Client: What is this target, and where does the starting antibody sit on it? The target sequence is: MRKSELLEQLYTQYRYLMYHIAYGILQDHSLAEDAVHAAFLKLAKNNYQISEINCNKTKVFMVIVIRSTALDLYNHNNKFKDVSSLEEQIVEAADDNPTPLELIC
The starting heavy-chain and light-chain variable domains are: VH: QVQLVQSGAEVKKPGSSVKVSCKASGGIFRNYVISWVRQAPGQGLEWMGRIIPIRGTTNYAQKFQGRVTITADESTSTAYMELSSLRSEDTAVYYCASQDIFTGPGSGAIDIWGQGTMVTVSS VL: DIQMTQSPSSLSASVGDRVTITCRASQGIYDLLAWYQQKPGKAPKLLIYDNTILHTGVPSRFSGSGSGTDFTFTISSLQPEDIATYYCQQSDPDSSTFGGGTKVEIK

The predicted pose of the binder on its target:
């Protein structure tokens, strides 16, 4: 399967789930949309081993990607907020994110 | 590991209020979604509302709007649920429950539960 | 608030049987659905989140399926330790709703 076709099928299958996960983290519709687009840009830049679209391992991978991307946007967005909220400028995530080279389905 | 420990059982009279505490340990409290779920004897689970401390935001189920107040104290890693104008049908076990907003299971699913607090409303 | 209709309210099955429980949402909820197991006197335990993903440590005999408004929870081979009440949850973090529960017993 060509990479562009793979990304299109992943988007069609997972876009609504990813949007709602990102919205649950970011609480902003525009930022959540940005997070979904940024996640797909990240997928486009990296090599990964996805053999099936409708597979729980693929779904878990997509969930991890969108949560990581939303965290990056959250941290970036907080970089420009009031200094009185310093504890909110850095959010740490668990280190269980898969690498692009991990076999996914 | 994240743990939630709730305050002890309470007996209340109709018309009064109850405030149940939920102390978190073993994680980054401000990253939690703290939800409150009750269960009347022999009945199902009922979502009451949640707070996200890092955002300072709350949402309540329509049924409890106006009677429930959920708060959090980051300095003590403790969330609170206060239910006012108590009636006999408010007799239930009240659970606090949580997930880390960034590292927990999917959106809104709850993987960590407190032990529950029995609140009995009787005259 | 989204309403969740869970059925059946109770069922009885033999060890090794395939058990299915259904949940219907009053409107589309995408994959924002979770399943919980609760034993008497205990807090609920998360089994499945995002409709189909097994939570860590959950046996593979448990599964979720469906989409849109219609969802199914399956135990492929019922075990004695699976005696419990099961709940679905529409898991939108802003406003969540539980189904009414299904009590599962062994014949």
């Amino acid at each position: 399967m060509r990479k562009s076709e793979l990304l299109e099928q992943l988007y069609t299958q997972y876009r609504y789930l990813m949007y709602h996960i990102a919205y649950g983290i970011l609480q902003d519709h525009s930022l959540a949309e940005d997070a979904v687009h940024a996640a797909f840009l990240k997928l486009a830049k990296n090599n990964y081993q996805i053999s099936e679209i409708n597979c729980n391992k693929t779904k878990v991978f997509m969930v991890i990607v969108i949560r990581s991307t939303a965290l990056d946007l959250y941290n970036h967005n907080n970089k420009f907020k009031d200094v009185s909220s310093l504890e909110e400028q850095i959010v740490e995530a668990a280190d269980d994110n898969p690498t692009p080279l991990e076999l996914i389905c | 590991q994240v743990q939630l420990v709730q305050s002890g059982a309470e007996v209340k009279k109709p018309g009064s209020s109850v405030k149940v505490s939920c102390k978190a340990s073993g994680g980054i409290f401000r990253n939690y979604v703290i939800s409150w779920v009750r269960q009347a004897p022999g009945q199902g689970l009922e979502w009451m509302g949640r707070i996200i401390p890092i955002r300072g935001t709350t949402n309540y189920a329509q049924k409890f709007q106006g009677r429930v107040t959920i708060t959090a104290d980051e300095s003590t890693s403790t969330a609170y649920m206060e239910l006012s104008s108590l009636r006999s049908e408010d007799t239930a076990v009240y659970y606090c429950a949580s997930q880390d907003i960034f590292t927990g299971p999917g959106s809104g699913a709850i993987d960590i539960w407190g032990q529950g607090t029995m609140v009995t409303v009787s005259s | 608030d989204i309403q969740m209709t869970q059925s059946p309210s109770s069922l009885s099955a033999s060890v090794g049987d395939r058990v299915t429980i259904t949940c219907r949402a009053s409107q589309g909820i995408y994959d924002l659905l979770a399943w919980y197991q609760q034993k008497p006197g205990k807090a609920p335990k998360l089994l499945i989140y995002d409709n189909t993903i097994l939570h860590t440590g959950v046996p593979s005999r448990f599964s979720g399926s469906g989409s849109g408004t219609d969802f199914t929870f399956t135990i492929s081979s019922l075990q004695p330790e699976d005696i419990a009440t099961y709940y679905c949850q529409q898991s939108d973090p802003d406003s969540s709703t539980f189904g009414g529960g299904t009590k599962v017993e062994i014949k």

Consultant: It is an RNA polymerase sigma-70 region 2 domain-containing protein from Bacillota, possibly one domain of a longer protein. Sigma factors of this family help RNA polymerase recognise promoters. Everything here, the contacts and the binding effects alike, is computed from modelled structures, not measured.

The site is mostly helical, mixing greasy residues with aromatic and basic ones. In the starting model, heavy-chain Phe102 lies against target Ile25, Leu71, Tyr74 and Val91, and Ile101 also meets Ile25. Heavy-chain Arg55 covers target Gln27 and Tyr74. On the light chain, Asp31 forms a salt bridge with target Lys59, while Thr52 hydrogen-bonds to Asn56 and Lys59. Antibody residues are numbered straight along each chain, not by an antibody scheme.

Client: Say whether heavy-chain Arg30→Leu + Gly106→Tyr raises binding.

Consultant: It doesn't; it is predicted to lower it by a wide margin, so the start remains the running best. Arg30, in the first heavy-chain loop, rests on target Glu88; Leu30 has only a faint contact with Gln89. Tyr106 adds little, just a backbone hydrogen bond to target Arg67. Losing a positive charge beside an acidic residue may contribute.

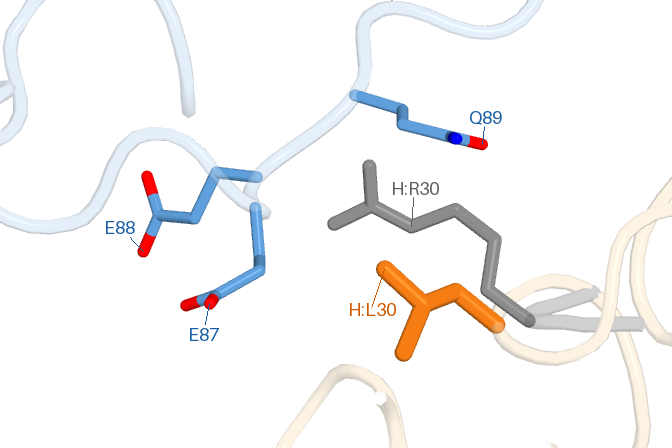
Heavy-chain Arg30→Leu near target Glu87, Glu88 and Gln89, with the old side chain gray, the new one orange and the target's residues blue. Only one of the repeated predictions is pictured each time, with dashes for its possible hydrogen bonds; the description keeps to bonds found in a majority of the models.

Client: Any binding benefit from heavy-chain Ile101→Leu + Gly104→Ala with light-chain Leu32→Phe?

Consultant: None; the mutant is predicted to be a liability, and the start is kept. Yet Leu101 still meets target Ile25, Ala104 keeps the backbone hydrogen bond to Arg67, and Phe32 touches Leu17 as well as His20, which Leu32 already meets. These contacts don't explain the loss.

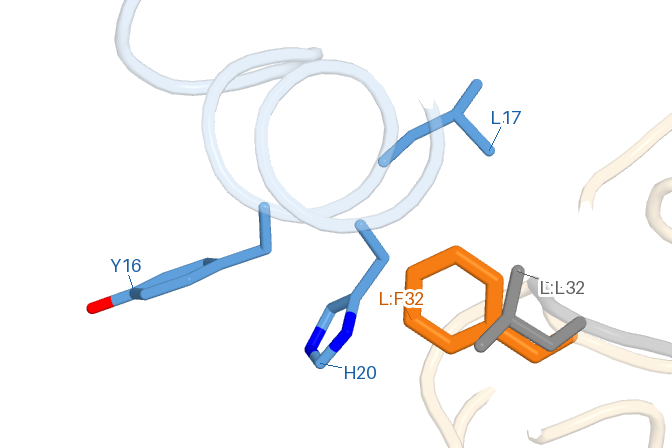
Light-chain Leu32→Phe near target Tyr16, Leu17 and His20.

Client: What is the net effect on binding when the running best is altered to give the heavy-chain Arg30→His, light-chain Ile53→Tyr + Asp94→Thr variant?

Consultant: A large predicted net loss, so the start still leads. The model doesn't settle on a reliable placement, leaving no new contacts to compare. At stake are Arg30's contact with target Glu88, Ile53's with Lys59 and Val60, and Asp94's slight touch on Tyr23 and Gln27. The three mutations can't be separated.

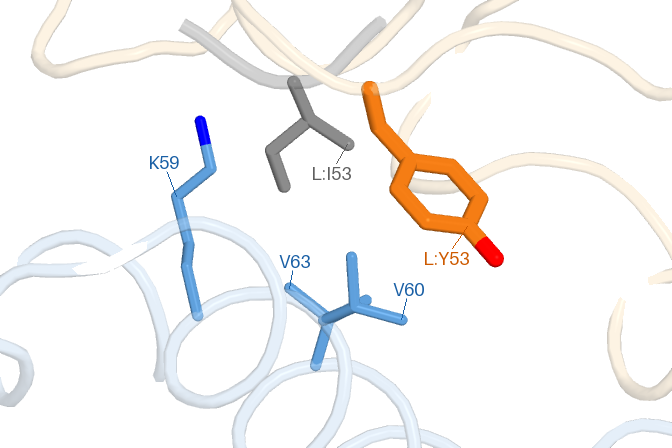
Light-chain Ile53→Tyr near target Lys59, Val60 and Val63.

Client: Is binding impaired by heavy-chain Asn31→Lys with light-chain Asp50→Glu + Thr52→Gln?

Consultant: Yes, it is predicted to be impaired, and the start is retained. Glu50 keeps the backbone hydrogen bond to target Lys59 but leaves Leu17. Gln52 still hydrogen-bonds to Lys59 but loses Asn56, and Lys31 loses Asn31's faint contact with Val91. Heavy-chain Arg50 gains a hydrogen bond to Gln27 and light-chain Pro93 reaches Gly24, apparently too little to compensate.

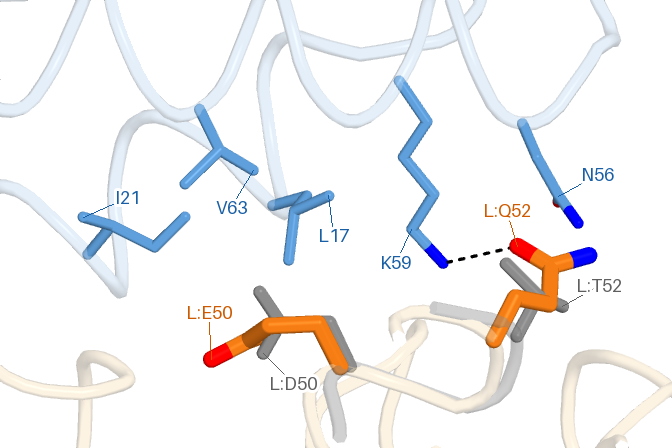
Light-chain Asp50→Glu and Thr52→Gln near target Leu17, Ile21, Asn56, Lys59 and Val63.

Client: Say whether heavy-chain Arg50→Phe + Ile101→Val + Gly106→Ala raises binding.

Consultant: It doesn't; predicted binding is about flat, and the start is not replaced. Val101 keeps the contact with target Ile25, and Ala106 now meets Ile21. Phe50 loses Arg50's slight touch on Gln27. Elsewhere, light-chain Pro93 gains Gly24 while Ile53 leaves Lys59. Small gains and losses may simply offset each other.

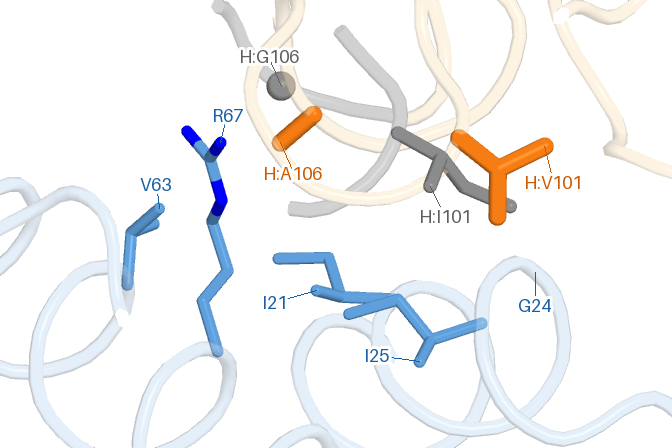
Heavy-chain Gly106→Ala and Ile101→Val near target Ile21, Gly24, Ile25, Val63 and Arg67.

Client: Any binding benefit from heavy-chain Ile101→Leu with light-chain Asp31→Thr + Leu32→Phe?

Consultant: None; this is a severe liability by prediction, and the start stays in place. The mutant has no dependable modelled pose. Before the change, light-chain Asp31 holds target Lys59 through a salt bridge. Threonine has no charge with which to replace it, a plausible part of the loss, though the other two mutations may matter too.

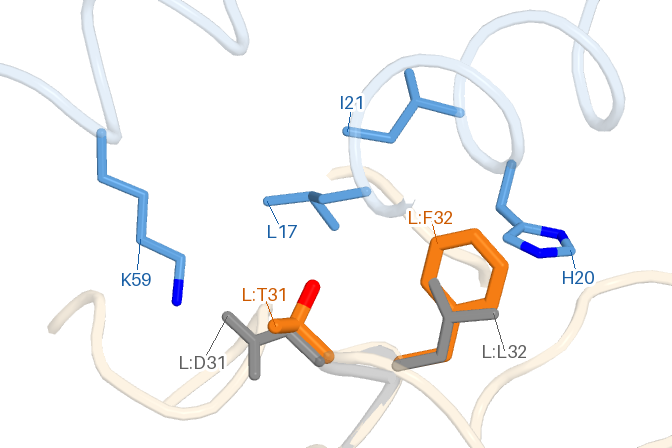
Light-chain Asp31→Thr and Leu32→Phe, with the variant laid onto the earlier design's pose, near target Leu17, His20, Ile21 and Lys59.

Client: What is the net effect on binding when the running best is altered to give the heavy-chain Gln99→Gly + Gly106→Phe + Ile110→Phe variant?

Consultant: A predicted net loss, so the start holds. Phe106 replaces a glycine that only grazes target Arg67 and reaches Ile21, Val63 and Arg67. Heavy-chain Arg30 also gains a salt bridge with Asp82, and light-chain Asp94 a hydrogen bond to Tyr23. Positions 99 and 110 have no steady target contact before or after. The contacts look richer, so they don't explain the result.

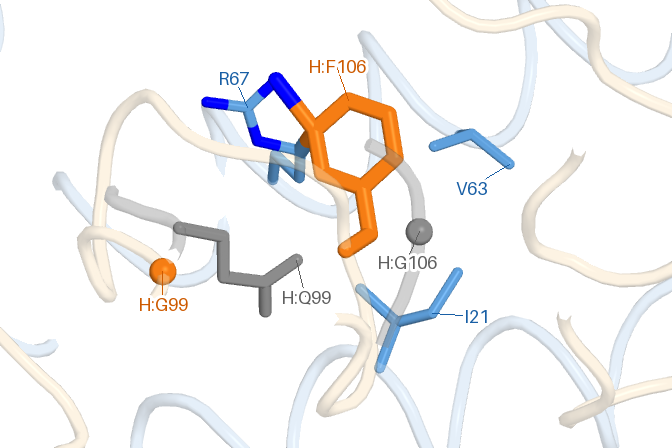
Heavy-chain Gly106→Phe and Gln99→Gly near target Ile21, Val63 and Arg67.

Client: Is binding impaired by heavy-chain Arg30→Ile + Thr103→Asn with light-chain Asp31→Phe?

Consultant: Yes, heavily impaired according to the prediction; the start remains the reference. No trustworthy pose emerges. The mutant removes Arg30, which sits by target Glu88, and Asp31, which pairs with Lys59, while Thr103 has only a slight contact with Arg67. Swapping two charged side chains for greasy ones probably hurts, but the share of each is unknown.

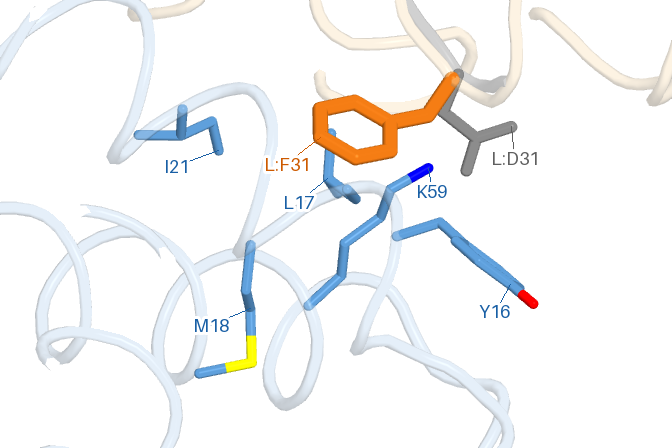
Light-chain Asp31→Phe, with the variant laid onto the earlier design's pose, near target Tyr16, Leu17, Met18, Ile21 and Lys59.

Client: Say whether heavy-chain Ile101→Arg + Phe102→Gly with light-chain Leu32→Gly raises binding.

Consultant: It doesn't; it is predicted to lower it greatly, leaving the start as the running best. The new pose is unreliable. Phe102 is the broadest greasy contact in the starting model, touching target Ile25, Leu71, Tyr74 and Val91, and glycine has no side chain to fill that space. That probably matters, alongside a charge at 101 and the loss of Leu32 near His20.

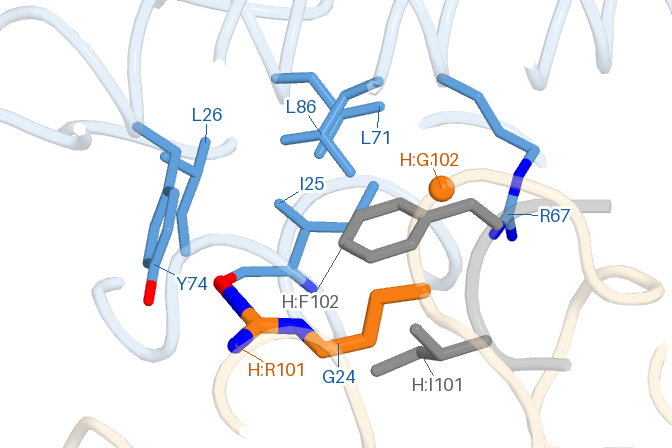
Heavy-chain Ile101→Arg and Phe102→Gly near target Gly24, Ile25, Leu26, Arg67, Leu71, Tyr74 and Leu86.

Client: Any binding benefit from heavy-chain Phe102→Asp + Gly104→Glu + Ser107→Tyr?

Consultant: None; it is predicted to be a major liability, and the start is carried on. Again the modelled placement can't be trusted. Asp102 would put a charge where Phe102 meets mostly greasy target residues, a likely mismatch. Gly104 normally offers a backbone hydrogen bond to Arg67, and Ser107 has no steady contact to lose.

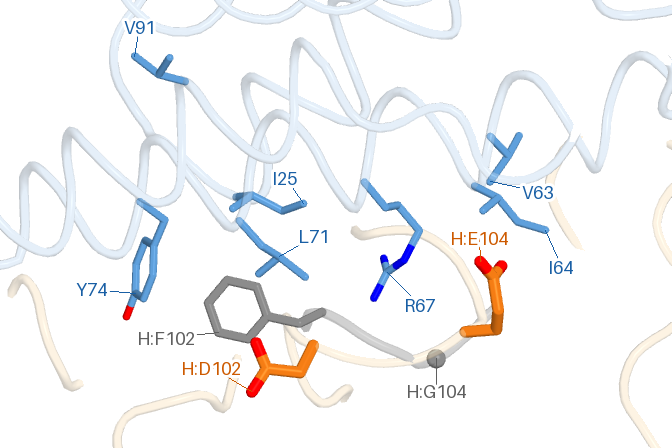
Heavy-chain Phe102→Asp and Gly104→Glu near target Ile25, Val63, Ile64, Arg67, Leu71, Tyr74 and Val91.

Client: What is the net effect on binding when the running best is altered to give the light-chain Tyr30→Trp + Leu32→His variant?

Consultant: A large net loss is predicted, and the start survives. Tyr30 lies against target Tyr16 and Leu32 against His20, but the mutant's own contacts can't be read with confidence. Nothing here shows which replacement does the damage, or why.

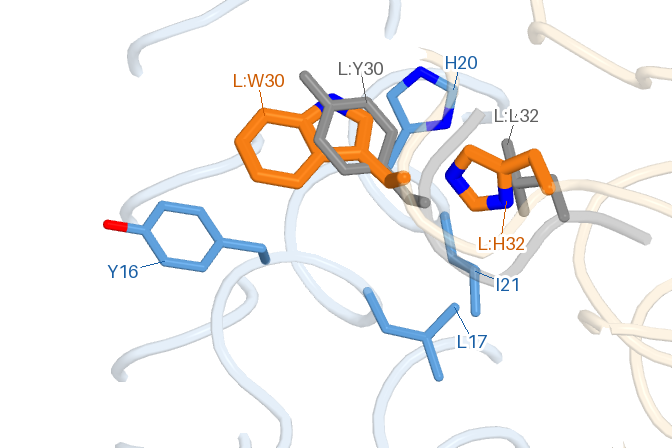
Light-chain Leu32→His and Tyr30→Trp near target Tyr16, Leu17, His20 and Ile21.

Client: Is binding impaired by heavy-chain Ile54→Leu + Gly106→Phe + Ser107→Tyr?

Consultant: Not at all; it is predicted to be enhanced, and this mutant becomes the running best. Leu54 makes fuller contact with target Tyr74 than Ile54 does. Phe106 reaches Ile21, Lys59 and Val63, and Tyr107 covers Leu17 and His20, where Ser107 reaches nothing. The added aromatic surface plausibly helps.

The antibody also shifts. Light-chain Asp50 gains a salt bridge with Lys59 and Ile53 meets Asn56, while Phe102 leaves Tyr74, Tyr30 leaves Tyr16 and Asp31 loses its packing against Lys59.

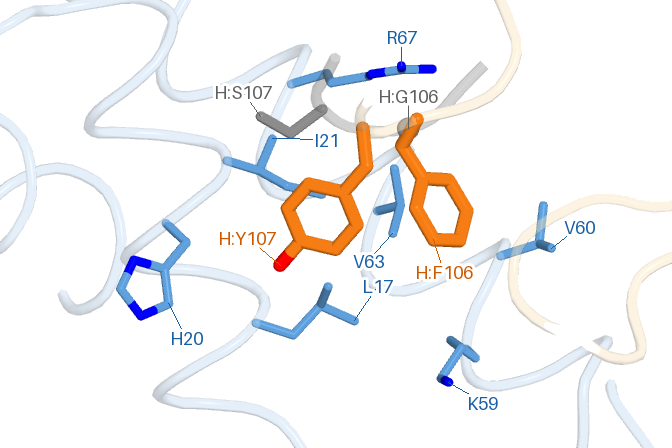
Heavy-chain Gly106→Phe and Ser107→Tyr near target Leu17, His20, Ile21, Lys59, Val60, Val63 and Arg67.

Client: Say whether heavy-chain Ile101→Leu with light-chain Leu32→Phe raises binding.

Consultant: It does, by prediction, and the pair joins the running best. Leu101 preserves both the contact with target Ile25 and the backbone hydrogen bond to Arg67. In the shifted pose Leu32 has no steady contact, whereas Phe32 meets Leu17 and His20, a plausible source of the gain.

The same pair appears in two losing mutants on the original design, each with a third mutation. Both the company and the background differ, so neither can be blamed alone.

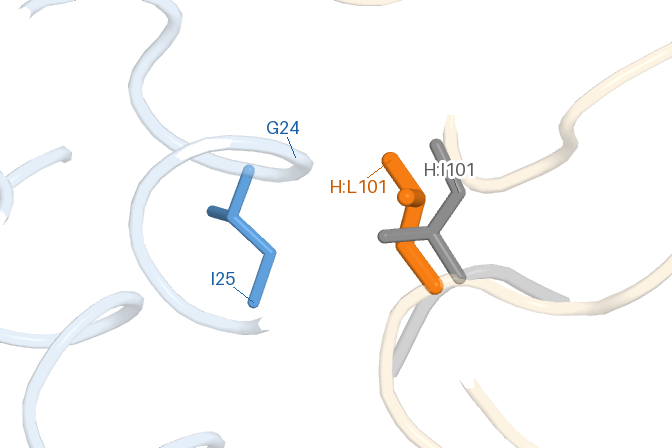
Heavy-chain Ile101→Leu near target Gly24 and Ile25.

Client: Any binding benefit from heavy-chain Asn31→Tyr + Arg55→Tyr + Phe102→Trp?

Consultant: None; the prediction is a serious liability, so the running best is unchanged. The mutant's pose is uncertain. In the running best, the Asn31 side chain hydrogen-bonds to the backbone of target Glu92, Arg55 covers Gln27 and Tyr74, and Phe102 touches Ile25, Leu71, Val91 and Ala93. Three bulky rings may fit poorly, but that can't be confirmed.

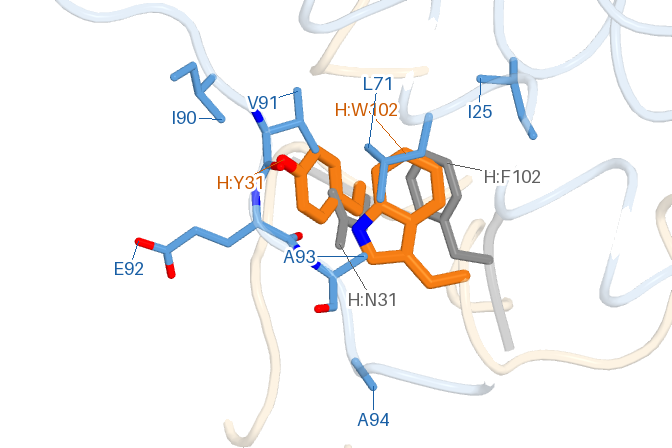
Heavy-chain Phe102→Trp and Asn31→Tyr, with the variant laid onto the earlier design's pose, near target Ile25, Leu71, Ile90, Val91, Glu92, Ala93 and Ala94.

Client: What is the net effect on binding when the running best is altered to give the heavy-chain Ile52→Asn + Pro53→Leu, light-chain Pro93→Phe variant?

Consultant: A predicted net gain, making this the new running best. Phe93 meets target Tyr19, His20, Tyr23 and His29, where Pro93 has no steady contact. The Asn52 side chain hydrogen-bonds to the backbone of Gly24 and rests on Gln27, which Ile52 only grazes. Position 53 touches nothing steadily either way. An aromatic ring among aromatic neighbours is a reasonable explanation, though Asn52 may share the credit. The gain comes despite lost contacts from heavy-chain Ile28 and Asn31 to Glu92.

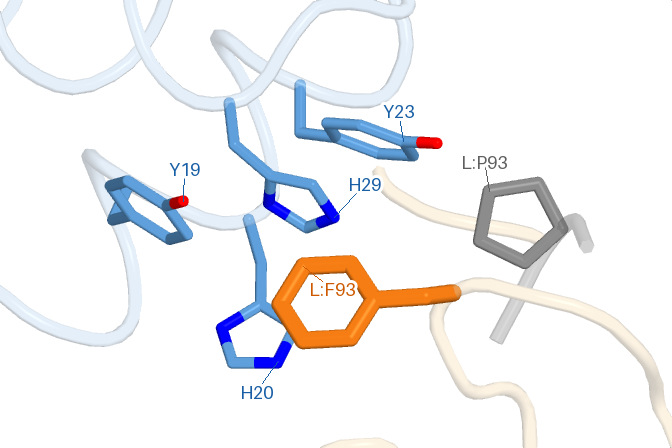
Light-chain Pro93→Phe, with the old binder laid onto the new pose, near target Tyr19, His20, Tyr23 and His29.

Client: Is binding impaired by heavy-chain Asn52→His + Asn59→Asp with light-chain Asp50→Glu?

Consultant: No, it is predicted to be roughly preserved, but without a gain the running best stands. His52 trades the hydrogen bond to target Gly24's backbone for one to Gln27. Asp59 loses a faint touch on Gln27. Glu50 lies against Leu17 and Lys59 but no longer shows Asp50's salt bridge with Lys59. These exchanges may roughly cancel.

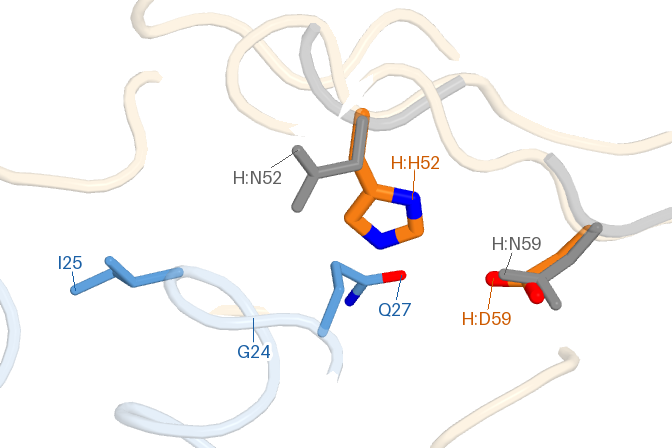
Heavy-chain Asn52→His and Asn59→Asp near target Gly24, Ile25 and Gln27.

Client: Say whether heavy-chain Arg55→Lys + Tyr107→Phe with light-chain Phe32→Ser raises binding.

Consultant: It doesn't; it is predicted to lower it, and the running best is kept. Lys55 still covers target Leu26, Gln27 and Tyr74. Phe107 keeps His20 but leaves Ile21. Ser32 loses both Leu17 and His20, and its small, polar side chain is a likely contributor to the loss.

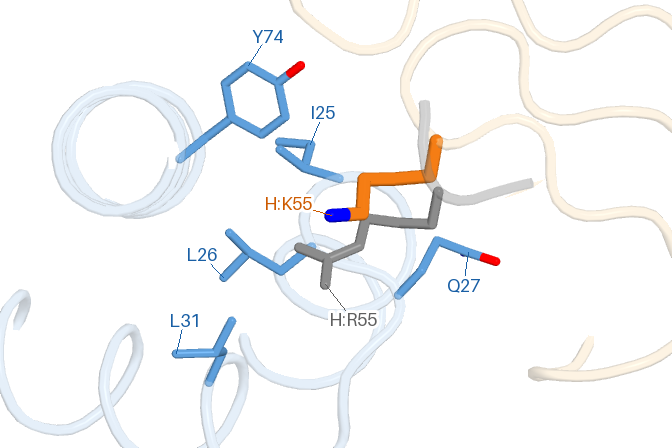
Heavy-chain Arg55→Lys near target Ile25, Leu26, Gln27, Leu31 and Tyr74.

Client: Any binding benefit from heavy-chain Asn59→Tyr + Phe102→Asp with light-chain Asp50→Tyr?

Consultant: None; it is a predicted liability, and the running best stays. Phe102 touches target Ile25, Leu71, Leu86 and Ile90, but Asp102 keeps only Leu71. Tyr50 rests on Leu17 and Lys59 without the salt bridge Asp50 makes to Lys59, and Tyr59 finds no steady contact. A charge in a greasy pocket likely hurts. New hydrogen bonds from heavy-chain Arg50 to Gln27 and light-chain Asp94 to Tyr23 don't rescue the mutant.

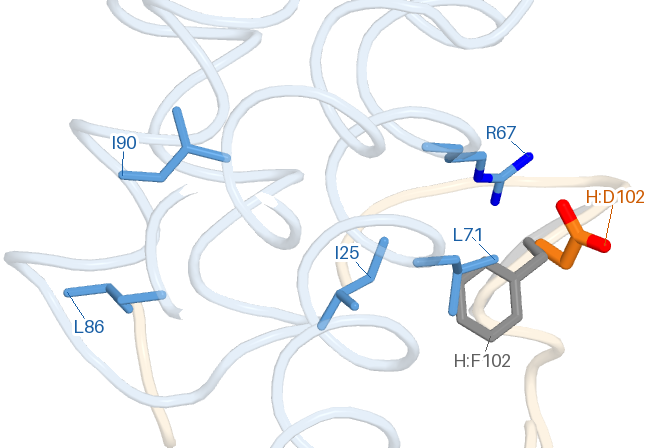
Heavy-chain Phe102→Asp near target Ile25, Arg67, Leu71, Leu86 and Ile90.

Client: Which design is the overall best?

Consultant: The one carrying heavy-chain Ile52→Asn + Pro53→Leu + Ile54→Leu + Ile101→Leu + Gly106→Phe + Ser107→Tyr and light-chain Leu32→Phe + Pro93→Phe. It is predicted to bind far better than the start, though whether it really binds is unknown. Its heavy and light chains are: VH: QVQLVQSGAEVKKPGSSVKVSCKASGGIFRNYVISWVRQAPGQGLEWMGRINLLRGTTNYAQKFQGRVTITADESTSTAYMELSSLRSEDTAVYYCASQDLFTGPFYGAIDIWGQGTMVTVSS VL: DIQMTQSPSSLSASVGDRVTITCRASQGIYDFLAWYQQKPGKAPKLLIYDNTILHTGVPSRFSGSGSGTDFTFTISSLQPEDIATYYCQQSDFDSSTFGGGTKVEIK

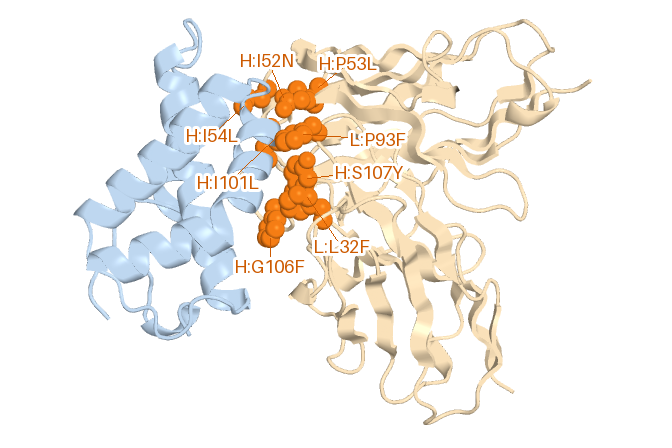
The whole final complex, with the target pale blue, the binder pale orange and the side chains that differ from the start shown as orange spheres.

Client: So what does this target want from a binder?

Consultant: The predictions favor a greasy and aromatic core with charges at its edge. Heavy-chain Phe102 is central, against target Ile25, Leu71, Leu86 and Ile90; mutants with Gly, Asp or Trp there all fall. Position 101 suits an aliphatic side chain against Ile25, while Arg appears only in a large loss.

Aromatics at heavy-chain 106 and 107 cover Leu17, His20, Ile21 and Val63. They arrive together with Leu54, and Phe106 without Tyr107 appears in a losing mutant, so they are best treated as a set. Light-chain Phe93 suits the cluster of Tyr19, His20, Tyr23 and His29. Phe32 suits Leu17 and His20, but its benefit seems to depend on the surrounding design.

Target Lys59 favors acidic partners: keep light-chain Asp31 and Asp50. Glu50 gives one loss and one flat result, both in combinations. Around Gln27, heavy-chain Arg55 and a polar residue at 52 look suitable, with His52 part of a flat result. Gly104 is worth keeping for its backbone hydrogen bond to Arg67, since both mutants that change it lose. So do all three that replace Arg30, though it makes no listed contact in the final model.

Avoid charge or missing bulk at heavy-chain 102, and uncharged replacements at light-chain 31. Don't judge by contact count alone, because some mutants with richer contacts still rank lower. Most mutations are tested in groups, so these are leanings, not proven rules for single positions.